A tryptophan sits on a helix of our target, an SLH domain-containing protein from Cytobacillus, in a largely helical site that mixes tyrosines and leucines with charged side chains. The binder was a nanobody, numbered here sequentially along its chain. Every structure and outcome came from computer prediction, with no laboratory measurement.

The target sequence: MKKLFLNMISIISFAPFITQVTQADVTNNLRKLKDYSWFNAYLQNEIYRNLIIHNVRVRNVIGEFNEKRFNHGSYQKKMDKKLNTVLLNEEIRTNV

The starting nanobody: QVQLQESGGGLVQAGGSLRLSCAASGNTSNIVSMGWYRQAPGKEREFVAAIFLLGSTSYADSVKGRFTISRDNAKNTVYLQMNSLKPEDTAVYYCASNLRTYWGQGTQVTVSS

Computed backbone of the complex, before any changes:
């Protein structure tokens, strides 16, 4: 009885009821974006790199980017604005 | 390594204006942002403004509409135009690159009543 109840709680905790960003989405986008000079500049900085690697809110923003549009200059500006907004907010909030 | 040199601080009356400059030298190819922080006596250093590689800007709420950050890429120099200055803007203003990675030595801004 208790064992089955705990297993149901664990299953509910793991149930995929969010259709948002996965870790695979984040990893794929990071791999592709690192070849763009504007994005690579963030990775060369220790504070930005640390946030990109470890901060869930920053990683979620990166994972939401549409890889098919990475070459478009207007989309690069949109990505940069979203990225620097979340990086700045997280740096201020966490005082890193 | 990046070296940052601020200039333009000083004493000004309330309602007045100052323009701060920050020149970057050294290994500037990796700078993705430049900006300004300030520290008043007895307070923590706080964010003021930043400009990013692709031209976007961000401001602390306390300075929006009064302060403007701009950049001269040819000189690797960032400017902070400070208008409608108030006594509460009195602080040491620090230039920083890539948020808080490299710092200048600071320039004093004093706004008298």

We began with the binder mutations Ser56→Phe/Thr57→Leu/Thr101→Trp. Ser56 touched target Lys81 and hydrogen-bonded to Asn84, the Thr57 backbone bonded to Lys81, and Thr101 bonded to Asn45. This mutant underperformed the start by a wide margin in silico and could not be placed reliably. Large hydrophobic groups may have crowded these polar contacts.

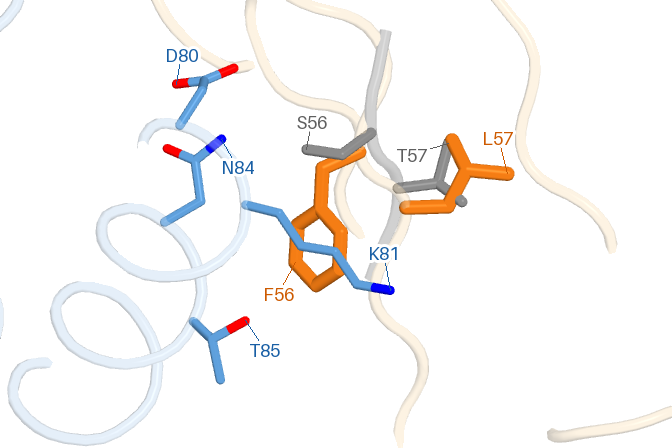
Ser56→Phe/Thr57→Leu near target Lys81 and Asn84, with old side chains gray, new ones orange and target residues blue. Dashes in these pictures mark polar contacts in a single prediction; the text goes by what most predictions agree on, which may be fewer bonds.

Next came Val32→Ile/Ser58→Asp. In CDR1, Val32 lay against target Ala41, Tyr42 and Tyr48, while Ser58 in CDR2 grazed Lys81 and Leu88. The pair outperformed the start and became the running best. Ile32 kept the same partners, Asp58 met Lys81, and the nanobody shifted, bringing Leu54 against target Lys77 and taking framework Phe47 off Leu88 and Ile92. Fuller hydrophobic packing, charge attraction or both could have helped.

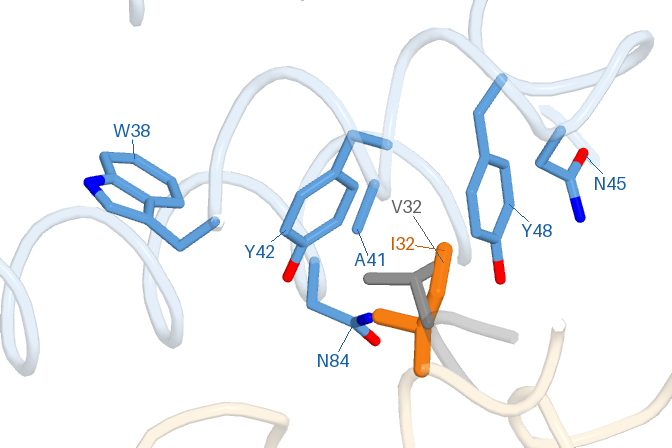
Val32→Ile beside target Ala41, Tyr42 and Tyr48.

Ile32→Val/Phe52→Ile/Leu99→Gln reversed one of those mutations and also altered Phe52, which rested on target Lys81 and Asn84, and CDR3's Leu99, on Leu88. It underperformed the running best. Ile52 added target Asp80 and Gln99 hydrogen-bonded to Asn84, but Asp58 left Lys81. The new contacts perhaps failed to repay the lost hydrophobic surface.

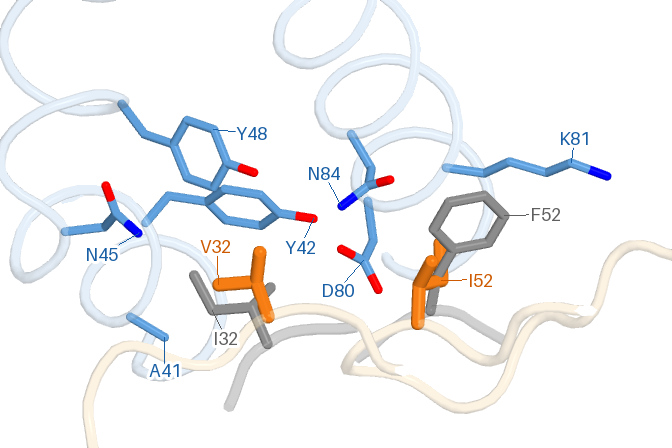
Ile32→Val/Phe52→Ile with target Tyr42, Tyr48, Lys81 and Asn84.

In Ser33→Glu/Leu54→Phe, the serine had brushed target Asn84, and the leucine had nestled among Trp38, Gln76, Lys77 and Asp80, its backbone bonded to Asp80. The result underperformed badly. Phe54 retained those neighbors and Glu33 only skimmed target Tyr48, Asn84 and Leu88, so the contacts offered little explanation.

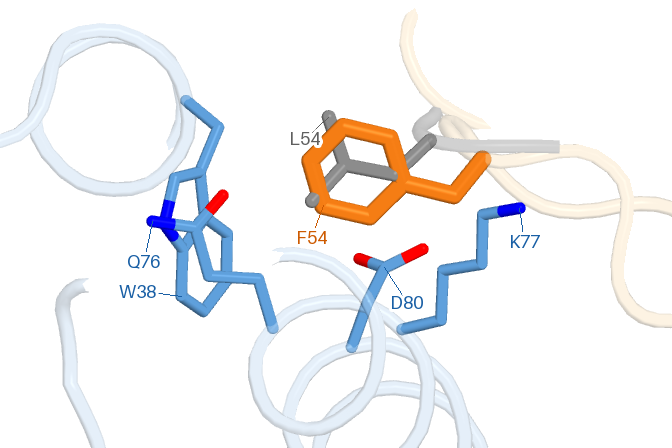
Leu54→Phe among target Trp38, Gln76, Lys77 and Asp80.

Phe52→Ser/Leu53→Ile/Ser56→Tyr stayed within CDR2. Phe52 covered target Lys81 and Asn84, Leu53 touched Trp38 and Tyr42 with a backbone bond to Asp80, and Ser56 just reached Lys77. Here the mutant heavily underperformed. Ser52 bonded to target Asp80 and Tyr56 leaned on Lys81, but Ile53 lacked the backbone bond. Losing that bond, or the ring at 52, may have been costly.

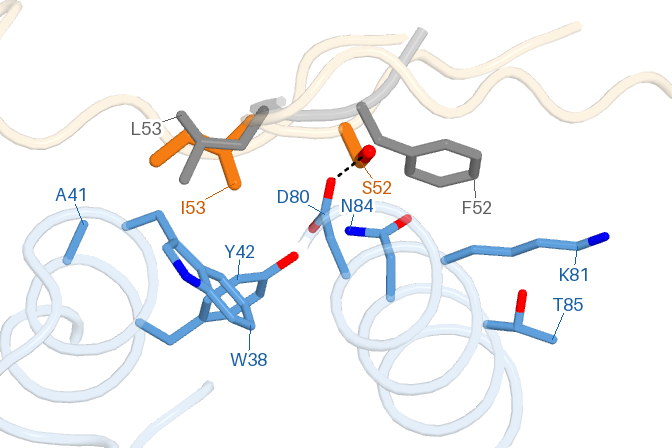
Phe52→Ser/Leu53→Ile near target Trp38, Tyr42, Asp80 and Asn84.

Phe52→Tyr added a hydroxyl to the ring lying on target Lys81 and Asn84. On its own it outperformed the running best in silico, and it was carried forward. The ring's partners were unchanged and Asp58 slipped off Lys81, so the gain had no obvious source, though a hydroxyl plausibly suited such polar surroundings.

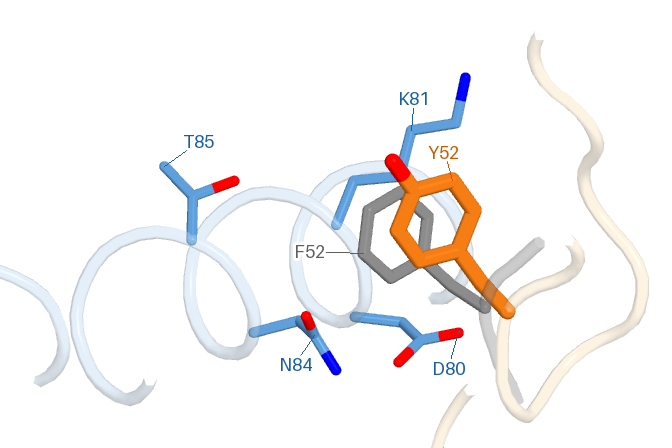
Phe52→Tyr against target Lys81 and Asn84.

Ser33 now hydrogen-bonded to target Asn84, and Leu54 still sat by Trp38, when Ser33→Val/Leu54→Glu replaced both. This mutant underperformed by far and gave no dependable binding geometry. Valine could not supply the side-chain bond, and glutamate would have brought a negative charge near target Asp80; either might have hurt.

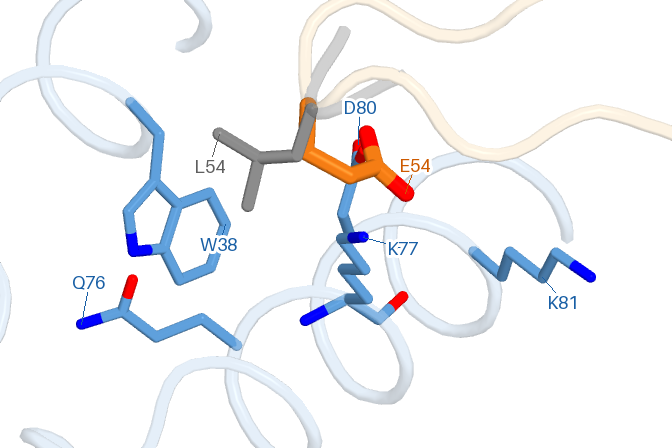
Leu54→Glu, overlaid on the earlier design's pose, near target Trp38, Lys77 and Asp80.

Then came Asn30→Pro/Asn98→His/Arg100→Leu. The Asn30 backbone bonded to target Asn45, Asn98 touched Tyr48, and Arg100 lay over Leu88 and Ile92. Together the mutations outperformed the running best, and all were kept. Pro30 settled on target Ala41 and Gln44, His98 bonded to Asn45 and touched Ile47, and Leu100 took over the arginine's partners. The binder's Leu99 also gained Tyr48, Leu87 and Glu91. Leucine probably matched that nonpolar patch better than arginine, although its share of the gain was not isolated.

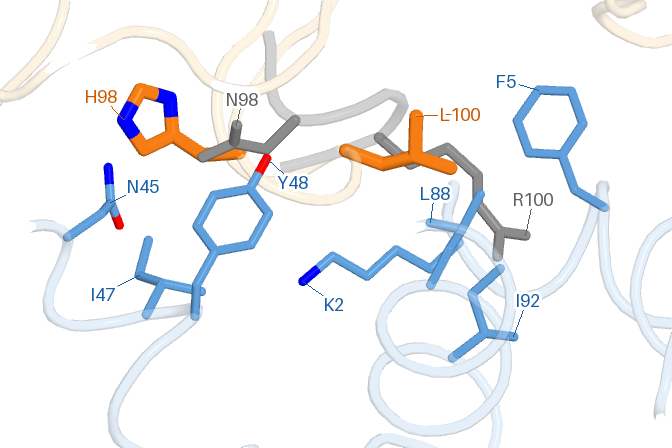
Asn98→His/Arg100→Leu, with the old binder overlaid on the new pose, near target Asn45, Ile47, Leu88 and Ile92.

Ile32→Val/Leu99→Ala trimmed the side chain on target Ala41, Tyr42 and Tyr48, along with the one spanning Tyr48, Leu87, Leu88 and Glu91. It underperformed sharply. Val32 kept its partners, while Ala99 gained a backbone bond to Tyr48 but lost Leu87. Smaller side chains likely left this surface less well filled.

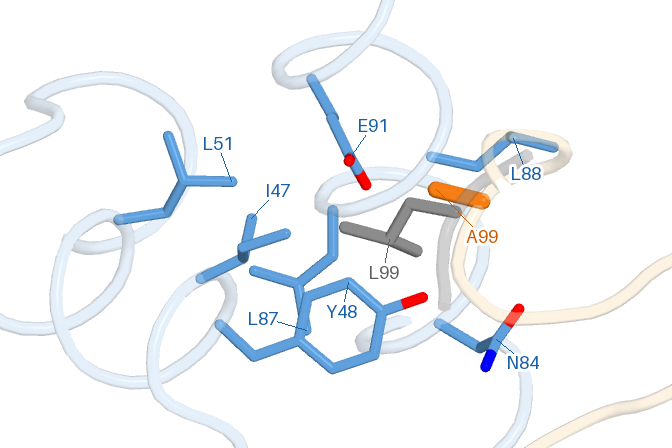
Leu99→Ala with target Tyr48, Leu87, Leu88 and Glu91.

Ile32→Ser/Leu54→Gly changed the residues facing the target's tyrosines and its Trp38, respectively. In silico, this fell far behind the running best. Ser32 bonded to target Tyr48 and Asn84 but gave up Ala41 and Tyr42, and Gly54 kept just the backbone bond to Asp80. The nanobody shifted, and Pro30 lost its contacts. Hydrogen bonds apparently could not replace the missing packing.

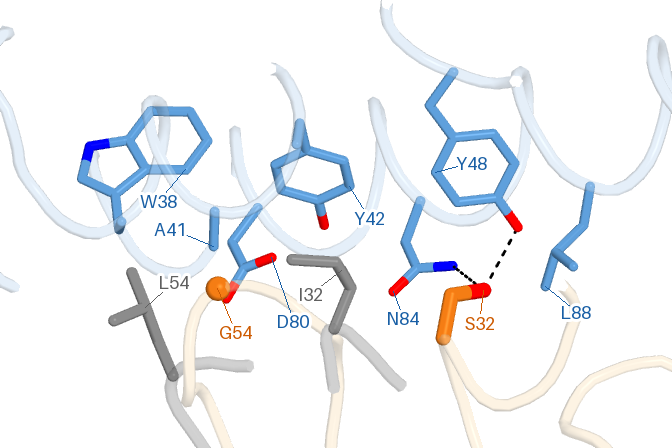
Ile32→Ser/Leu54→Gly near target Trp38, Tyr42, Tyr48 and Asp80.

Ile32→Leu/Leu99→Ile swapped isomers at the two positions that shared target Tyr48. The exchange underperformed. Leu32 held the same partners, but Ile99 lost target Leu87, Leu88 and Glu91, and the binder's His98 and Thr101 came off Ile47. Since size and hydrophobicity were conserved, the branching of the side chains probably mattered.

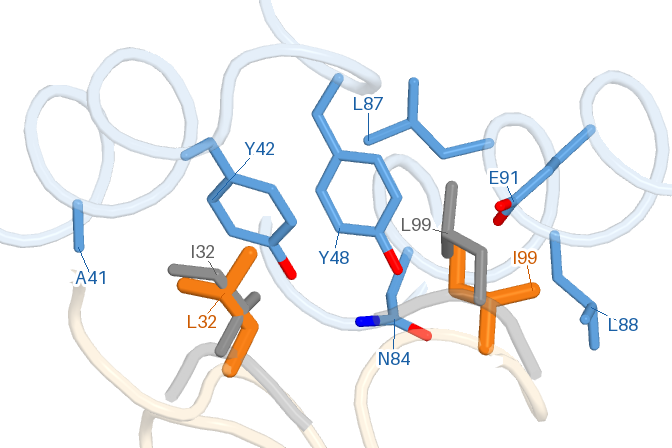
Ile32→Leu/Leu99→Ile around target Tyr48, Leu87, Leu88 and Glu91.

Leu100→Val shortened the side chain that lay on target Leu88 and Ile92. This single mutation underperformed the running best. Val100 no longer reached Ile92, while binder Leu99 lost Tyr48 and Leu87, and His98 lost Ile47. Leucine's reach seemed to help seat the whole of CDR3.

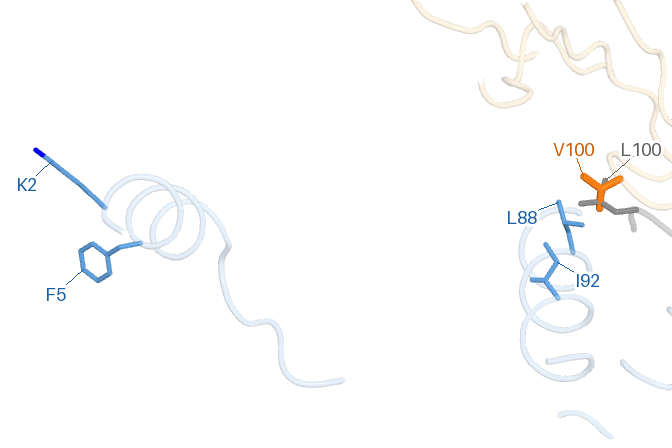
Leu100→Val beside target Leu88 and Ile92.

Tyr52→Phe/Leu54→Met/Asp58→Gly altered the ring on target Lys81 and Asn84, the leucine by Trp38, and an aspartate that by now formed a salt bridge with Lys81. The mutant underperformed substantially. Phe52 and Met54 preserved their contacts, whereas Gly58 made no lasting one. The missing salt bridge was a plausible cause, as was the hydroxyl that had helped earlier.

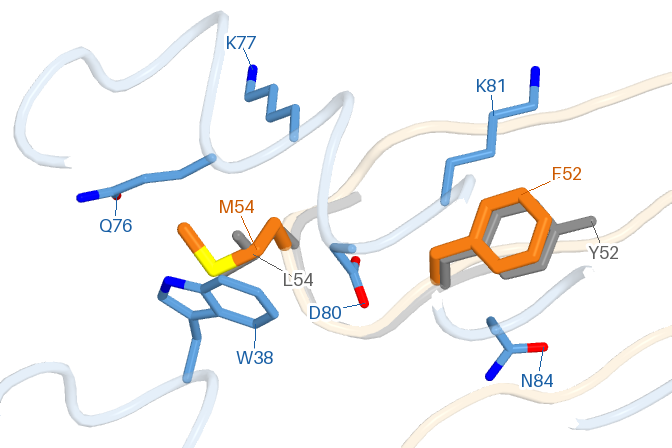
Tyr52→Phe/Leu54→Met with target Trp38, Asp80, Lys81 and Asn84.

Ser33→Gln/Leu54→His/Leu100→Ala touched every CDR, at residues that met target Asn84, the Trp38 patch, and Leu88 with Ile92. It underperformed severely, and the prediction settled on no trustworthy complex. Shortening position 100 had already been costly, but the other mutations may have contributed too.

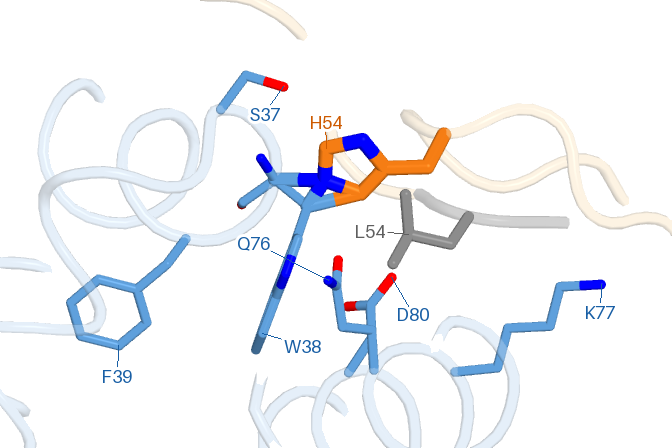
Leu54→His near target Trp38, Gln76, Lys77 and Asp80.

Leu54→Asn put a similarly sized polar group in place of the leucine among target Trp38, Gln76, Lys77 and Asp80. That mutation alone greatly underperformed in silico, leaving the nanobody's placement uncertain. The site probably needed a nonpolar group against the tryptophan and the lysine's hydrocarbon stem. Leucine's shape may have counted as well, though phenylalanine and methionine were tested only alongside other mutations.

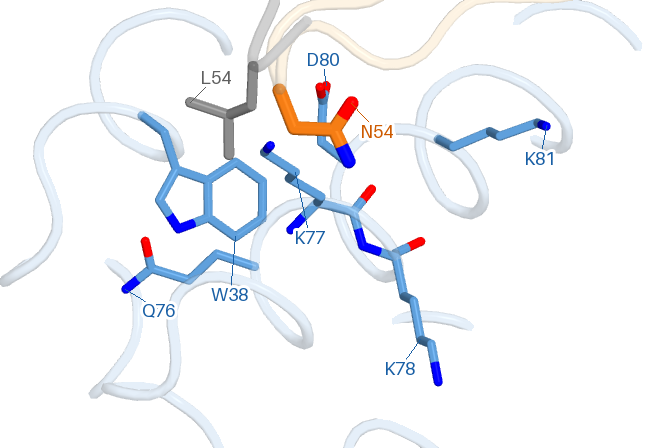
Leu54→Asn, overlaid on the earlier design's pose, among target Trp38, Gln76, Lys77 and Asp80.

In Pro30→Gly/Ser56→Arg, the proline had rested on target Ala41 and Gln44, and the serine had lightly touched Lys77 and Lys81. A large underperformance followed. Gly30 made a backbone bond to target Asn45, Arg56 lay against Lys77 and Lys78, and His98 lost Asn45 and Ile47. A floppier CDR1, or positive charge among lysines, could have been responsible.

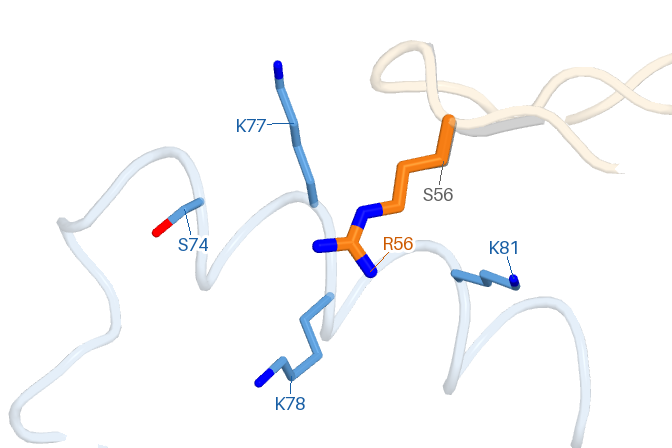
Ser56→Arg near target Lys77, Lys78 and Lys81.

The best design overall therefore carried Asn30→Pro/Val32→Ile/Phe52→Tyr/Ser58→Asp/Asn98→His/Arg100→Leu. It far outperformed the start in silico, with a confidently predicted interface.

Its sequence: QVQLQESGGGLVQAGGSLRLSCAASGNTSPIISMGWYRQAPGKEREFVAAIYLLGSTDYADSVKGRFTISRDNAKNTVYLQMNSLKPEDTAVYYCASHLLTYWGQGTQVTVSS

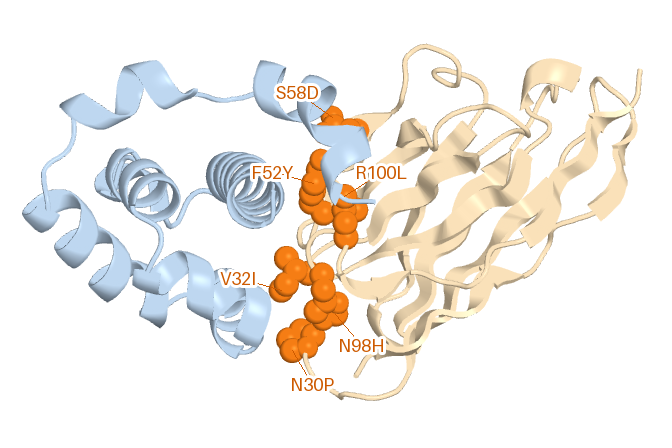
The final complex, with the target pale blue, the binder pale orange and side chains that differ from the start as orange spheres.

So what did this target want? The predictions favored well-fitted hydrophobic side chains: binder Leu53 and Leu54 at target Trp38, Ile32 on Ala41, Tyr42 and Tyr48, Leu99 between Tyr48 and Leu88, and Leu100 on Leu88 and Ile92. Around these, they favored binder Tyr52 over Lys81 and Asn84, Asp58 opposite Lys81, Ser33 bonded to Asn84, His98 bonded to Asn45, and Pro30 on Ala41 and Gln44. Single mutations supported the choices at 52, 54 and 100, while the rest were inferred from combinations and contacts. The things to avoid, by these predictions, were a polar residue at 54, shorter or differently branched side chains at 32, 99 and 100, and anything bulkier than serine at 33 or 56.